# Substitutions in a minibinder against an XRE family transcriptional regulator

Our target was an XRE family transcriptional regulator from Betaproteobacteria.

Target sequence: MFRAPRPAQLPHLHSLLDNIGRNDADLAKFLDISPRTLGSYRSKGQAPRVVMLSLFWESTWGQSAANCDAVNWGRLQFQENAMLKRQVAKLQRQILELEKALAEVDKAANSPIFDVR

Starting binder sequence: SNIPPNVLRSLHVVIPYEEDGEKLAVVLDLFYDENGEVEARMEEIPLEDAERYVRELEELGENIIVVDGLSRKENKILARIMAKIFERRMKARQ

Every structure and outcome I describe came from computation, not measurement.

## 1. Leu78 to Tyr

Let's begin in the binder's second helix with Leu78 to Tyr. The leucine only grazed the target's Val50, Leu53 and Ser54.

The substitution was likely a wash for predicted binding, so the starting design remained our baseline, the best design so far. The tyrosine lay against the target's Val50, Leu53 and Trp57 and hydrogen-bonded to that tryptophan, but the binder also shifted. Making room for the ring may have offset the added contact.

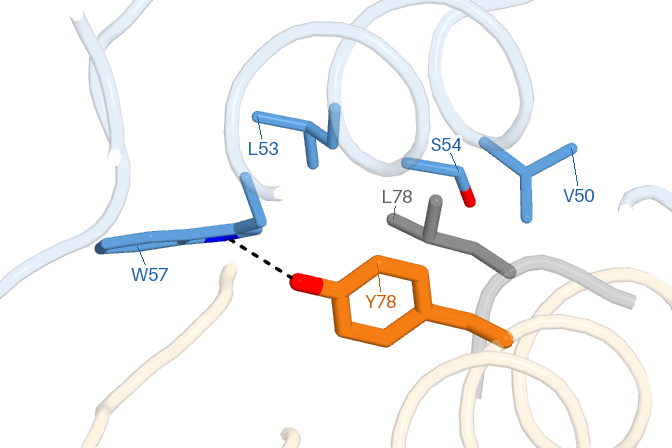
Leu78 to Tyr, with the old side chain gray, the new one orange, and the target's Val50, Leu53, Ser54 and Trp57 blue. These views use one predicted model apiece and draw its polar contacts as dashes; the text counts only contacts that most of the models share.

## 2. Val66 to Leu

Val66 to Leu took us to the binder's fourth strand. The valine rested against the target's Met1 and Arg3, while its backbone hydrogen-bonded to the backbones of target Phe2 and Ala4.

Carrying Leu66, the binder was predicted to bind better than the baseline, and it became the new baseline. The leucine kept exactly the same partners, so the contacts did not explain the gain.

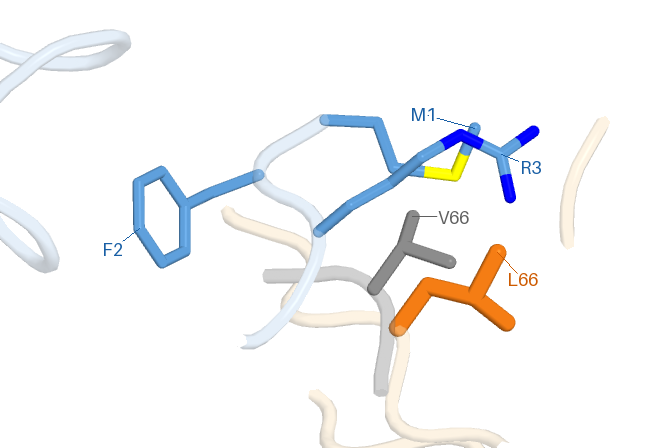
Val66 to Leu beside the target's Met1, Phe2 and Arg3.

## 3. Ile65 to Glu

Next door, Ile65 to Glu replaced a side chain that leaned on the target's Trp57.

The binder with Glu65 underperformed the baseline by a wide margin in the prediction, and Ile65 stayed. No reliable bound arrangement emerged. My reading is that a carboxylate would have to shed water to occupy this hydrophobic spot, and would get little in return.

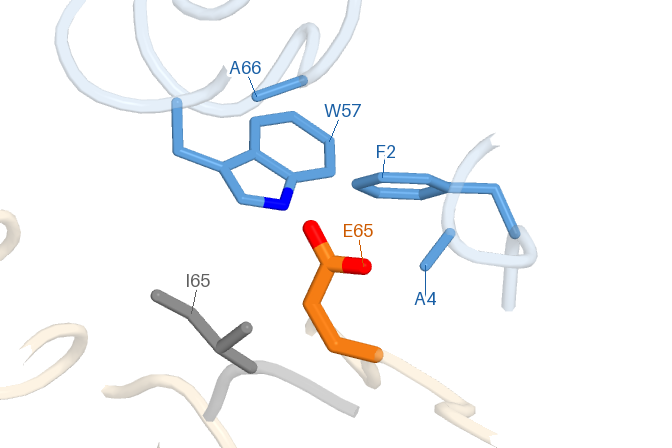
Ile65 to Glu among the target's Phe2, Ala4, Trp57 and Ala66.

## 4. Leu78 to Pro

Back in the second helix came Leu78 to Pro. In this baseline, the leucine sat against the target's Leu53.

The Pro78 variant was expected to bind the target far worse, and it was dropped. The binder could not be placed with any certainty. Proline lacks the amide hydrogen that helical hydrogen bonding needs, so it probably distorted the helix carrying much of the interface, which tyrosine could leave intact.

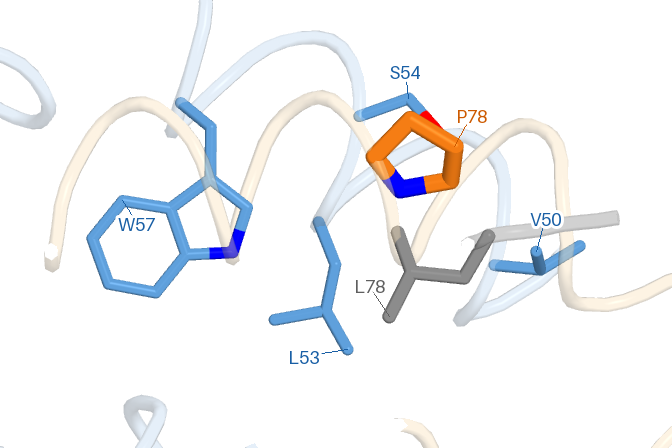
Leu78 to Pro, overlaid on the baseline complex, with the target's Val50, Leu53, Ser54 and Trp57.

## 5. Ile65 to Leu

Ile65 to Leu moved the branch point of the fourth-strand side chain that met the target's Trp57.

The sequence containing Leu65 bound with about the same modelled tightness, so the baseline stood. Leucine touched the target's Phe2 as well as Trp57, while the binder's Ile85 lost contact with target Glu58. Set that beside the glutamate result: hydrophobic character seemed to matter more here than exact shape.

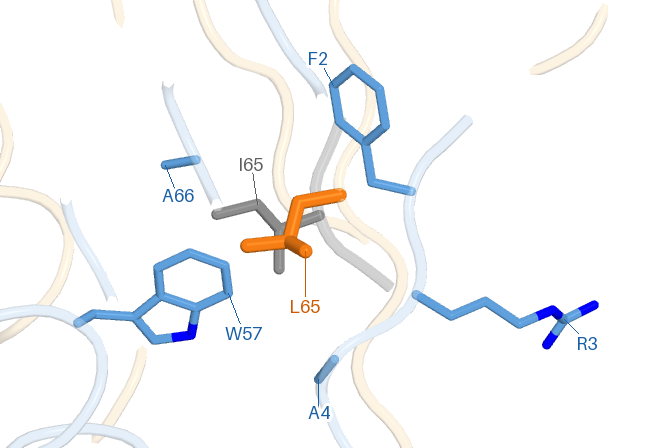
Ile65 to Leu with the target's Phe2, Arg3, Ala4, Trp57 and Ala66.

## 6. Ile15 to Phe

Now consider Ile15 to Phe, in the binder's first strand. The isoleucine had no lasting contact with the target.

It seemed that Phe15, placed in the baseline, was favorable to predicted binding, and it was carried forward. The phenylalanine had no regular target partner either, but the binder's Leu78 now met target Ser54. Perhaps the larger ring adjusted the binder's own packing and thus how its helix was presented.

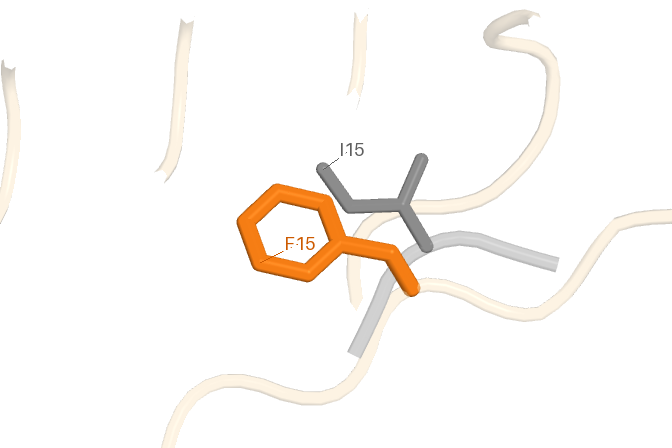
Ile15 to Phe, with no target residue near enough to draw.

## 7. Ile64 to Arg and Glu74 to Val

This variant combined Ile64 to Arg, in the fourth strand, with Glu74 to Val, in the second helix. Ile64 touched the target's Met1 and paired backbone to backbone with its Phe2. Glu74 lay against target Val50.

The pair was likely a large setback for predicted binding, and neither substitution was kept. There was no dependable complex to inspect. One substitution added a positive charge and the other removed a negative one, and this variant alone could not apportion the blame.

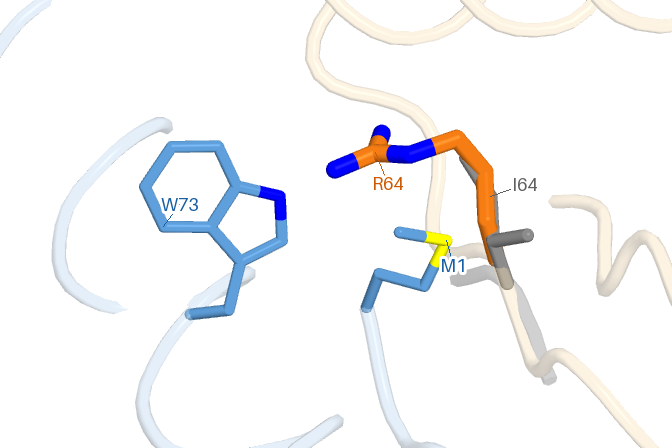
Ile64 to Arg, superimposed on the baseline complex, with the target's Met1 and Trp73.

## 8. Ile64 to Leu

Ile64 to Leu revisited that strand position, with its contact to target Met1 and its backbone bond to target Phe2.

Carrying Leu64, the binder was computed to bind much like the baseline, which stayed in place. Both interactions survived. A backbone hydrogen bond needs no particular side chain, and either hydrophobic residue apparently suited the methionine.

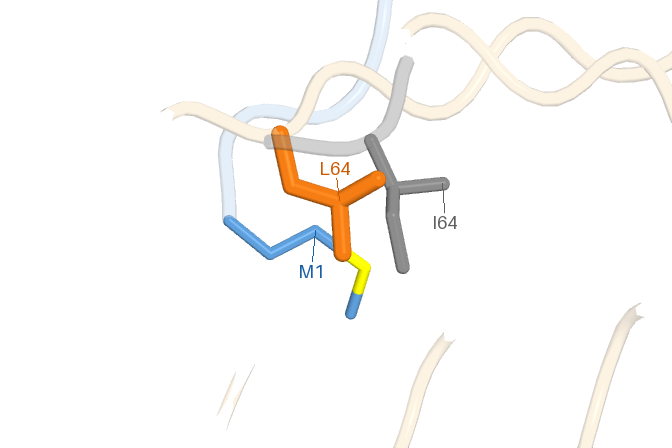
Ile64 to Leu next to the target's Met1.

## 9. Asp33 to Phe and Leu66 to Val

Here Asp33 to Phe, in the second strand, came with Leu66 to Val, which restored the starting residue. Asp33 had no consistent target contact. Leu66 touched the target's Met1 and Arg3 and made backbone bonds to its Phe2 and Ala4.

The binder with both substitutions was predicted to outbind the baseline, and replaced it. Phe33 found no regular target partner, and Val66 kept everything but the Arg3 contact. Elsewhere, the binder's Glu74 settled against target Arg49 in a salt bridge and its Phe86 reached target Trp57, while its Asp68 lost a backbone hydrogen bond to Arg49. Since valine had earlier trailed leucine, you might suspect an indirect effect of Phe33, but no variant isolated it.

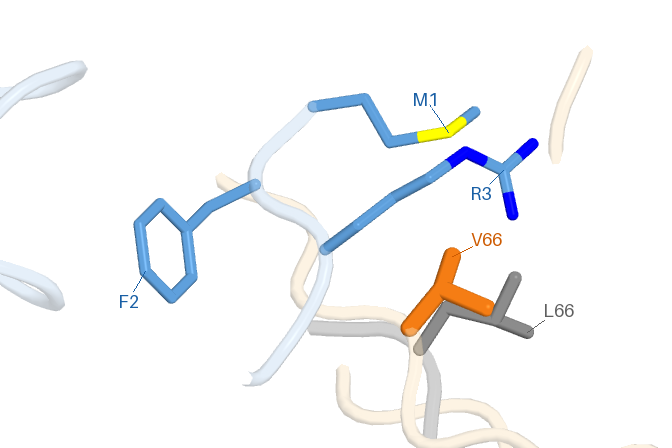
Leu66 to Val beside the target's Met1, Phe2 and Arg3.

## 10. Glu74 to Val

Glu74 to Val then came on its own. This helix glutamate now touched the target's Arg49 and Val50 and formed the salt bridge with that arginine.

The Val74 variant probably bound far worse, by the computation, and Glu74 stayed. No trustworthy placement was found. Valine cannot pair with arginine and is a poorer helix former, and either could have mattered. This substitution might therefore have sufficed to sink variant 7, which left the effect of Arg64 unknown.

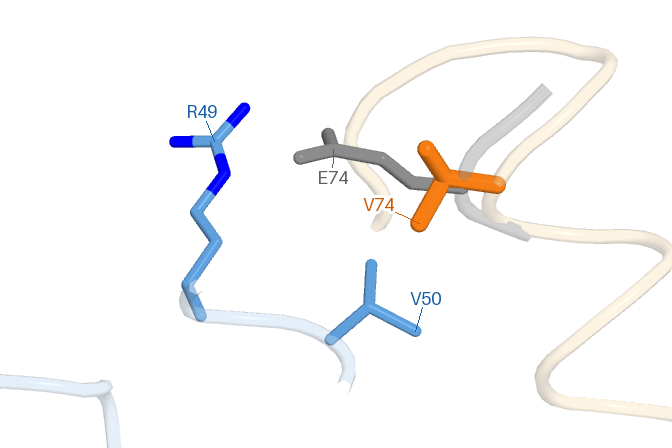
Glu74 to Val, overlaid on the baseline complex, with the target's Arg49 and Val50.

## 11. Val66 to Leu and Arg93 to Ser

Val66 to Leu returned alongside Arg93 to Ser, near the end of the second helix. Val66 touched target Met1 and held its backbone bonds, while Arg93 hydrogen-bonded to target Asn67.

The sequence containing both bound with essentially unchanged predicted tightness, and neither was adopted. Leu66 regained target Arg3, whereas Ser93 had no stable hold on the target. A gain and a loss may have cancelled, or neither may have mattered much in this baseline.

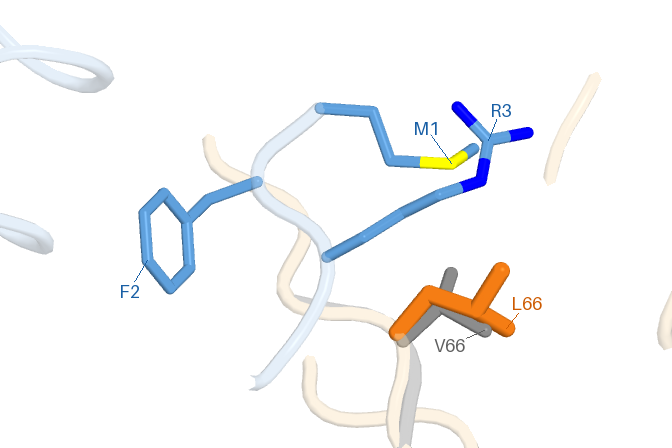
Val66 to Leu, with the earlier binder overlaid on the variant's complex, near the target's Met1, Phe2 and Arg3.

## 12. Val67 to Ala

Val67 to Ala shortened a fourth-strand side chain that rested on the target's Ala4.

It seemed that Ala67 was inconsequential for modelled binding, so the valine remained. Alanine only brushed Ala4, but the binder's Asn63 gained contact with target Asp69, and its Asp68 formed a salt bridge with target Arg6. Those may have compensated, or the valine's contact may have been worth little.

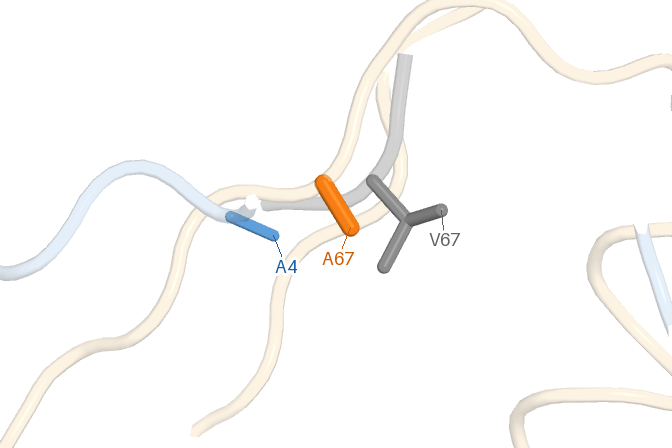
Val67 to Ala opposite the target's Ala4.

## 13. Glu43 to Arg

Glu43 to Arg reversed a charge in the binder's third strand, where the glutamate had no persistent target contact.

The reversal was likely a wash for computed binding, and the baseline held. Arginine did not engage the target either, so presumably neither charge had much there to attract or repel.

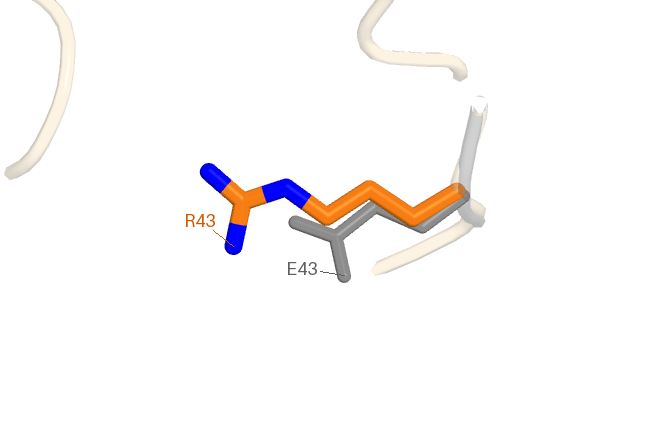
Glu43 to Arg, with no target residue within drawing distance.

## 14. Asn63 to His

Asn63 to His brought us back to the fourth strand, where the asparagine just skimmed the target's Asp69 and Ala70.

Carrying His63, the binder was expected to bind like the baseline, and Asn63 was retained. Histidine lay against target Asp69 and hydrogen-bonded to the backbone of target Ala66. A new hydrogen bond often just replaces one to water, which may be why it bought nothing evident.

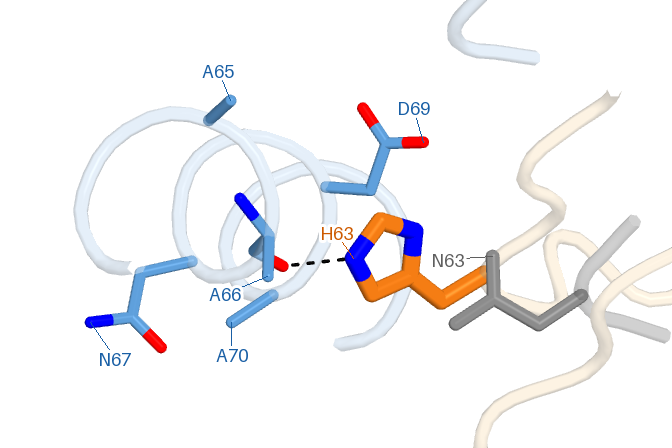
Asn63 to His with the target's Ala65, Ala66, Asn67, Asp69 and Ala70.

## 15. Ile65 to Val and Arg89 to Gly

Take Ile65 to Val together with Arg89 to Gly. From the strand, Ile65 by now touched the target's Phe2, Trp57 and Ala66. From the second helix, Arg89 lay along target Gln63 and hydrogen-bonded to the target's backbone at Trp57, Glu58 and Ser59.

The binder with this pair was predicted to underperform the baseline badly, and was set aside. Val65 kept only Trp57, Gly89 lost the arginine's contacts, and the binder shifted. Its Glu74 no longer lay snugly against target Arg49, although its Asn63 met target Cys68. Reduced hydrophobic bulk, lost hydrogen bonds and a helix loosened by glycine were all plausible causes, and I cannot separate them.

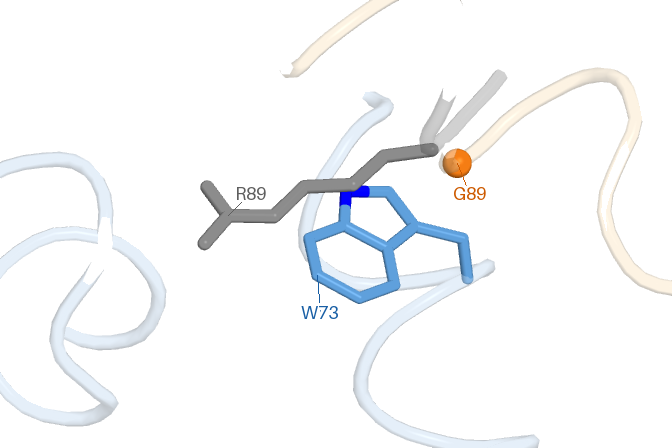
Arg89 to Gly, with the earlier binder overlaid on the variant's complex and the target's Trp73 drawn.

## 16. Glu58 to Ile

Glu58 to Ile concerned the binder's own Glu58, in its first helix, which touched the target's Met1.

The Ile58 variant probably bound about equally, according to the prediction, and was not kept. Isoleucine made no lasting target contact, which suggested that this touch on Met1 contributed little.

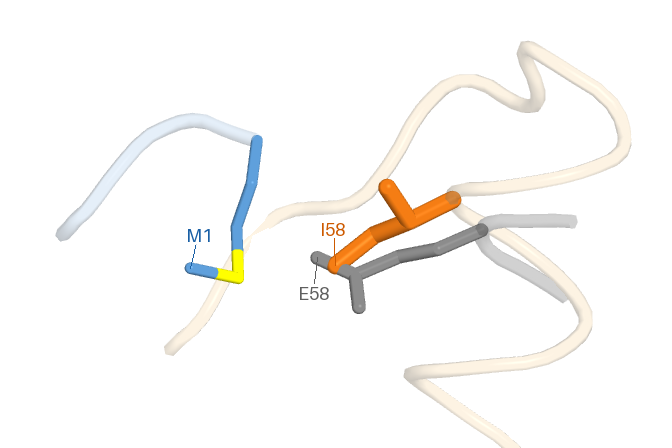
The binder's Glu58 to Ile near the target's Met1.

## 17. Asp20 to Glu

Asp20 to Glu lengthened a side chain in a binder loop, at a position with no regular target contact.

It seemed that Glu20, placed in the baseline, made no real difference to predicted binding, and Asp20 stayed. Glutamate kept the charge and likewise found no target partner, so there was probably little for it to alter.

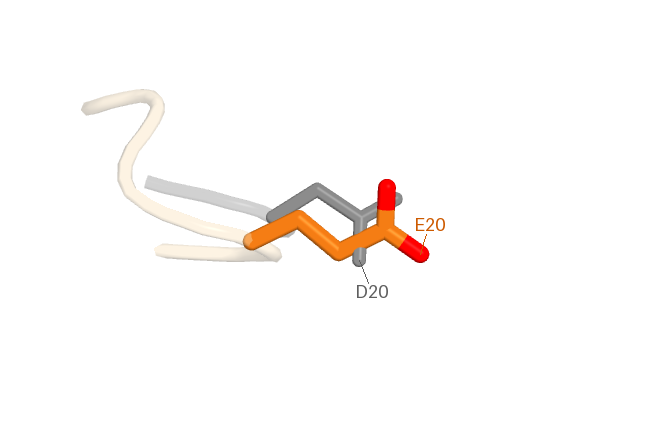
Asp20 to Glu, with no target residue close enough to show.

## What the predictions favored

The best design was variant 9, predicted to bind far better than the start. It differed from the start only by Ile15 to Phe and Asp33 to Phe, since position 66 had returned to valine.

Final binder sequence: SNIPPNVLRSLHVVFPYEEDGEKLAVVLDLFYFENGEVEARMEEIPLEDAERYVRELEELGENIIVVDGLSRKENKILARIMAKIFERRMKARQ

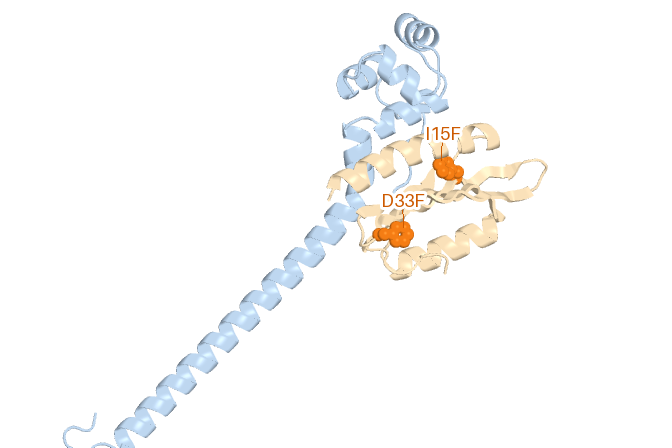
The whole final complex, with the target pale blue, the binder pale orange, and the side chains that differ from the start as orange spheres.

So what did this target want? The predictions favored a binder strand whose backbone, at positions 64 and 66, paired with the target's Phe2 and Ala4. Isoleucine or leucine served at 64, and valine or leucine at 66, with leucine ahead in the only direct comparison. Position 65 called for a hydrophobic side chain such as isoleucine or leucine against target Trp57.

They also favored an intact second helix, laying Ile77, Leu78, Ile81, Met82, Ile85 and Phe86 across a surface built around the target's Phe30, Val50, Leu53 and Trp57. Polar residues flanked that patch: binder Glu74 paired with target Arg49, and binder Arg89 bonded to the target's backbone. Away from the interface, Phe15 helped, and Phe33 may have.

The things to avoid were a negative charge at 65, proline at 78, valine at 74, and trimming Ile65 and Arg89 together. Extra contacts from Tyr78 or His63 brought no predicted advantage, so the binder's own fold deserved as much attention as the residues facing the target.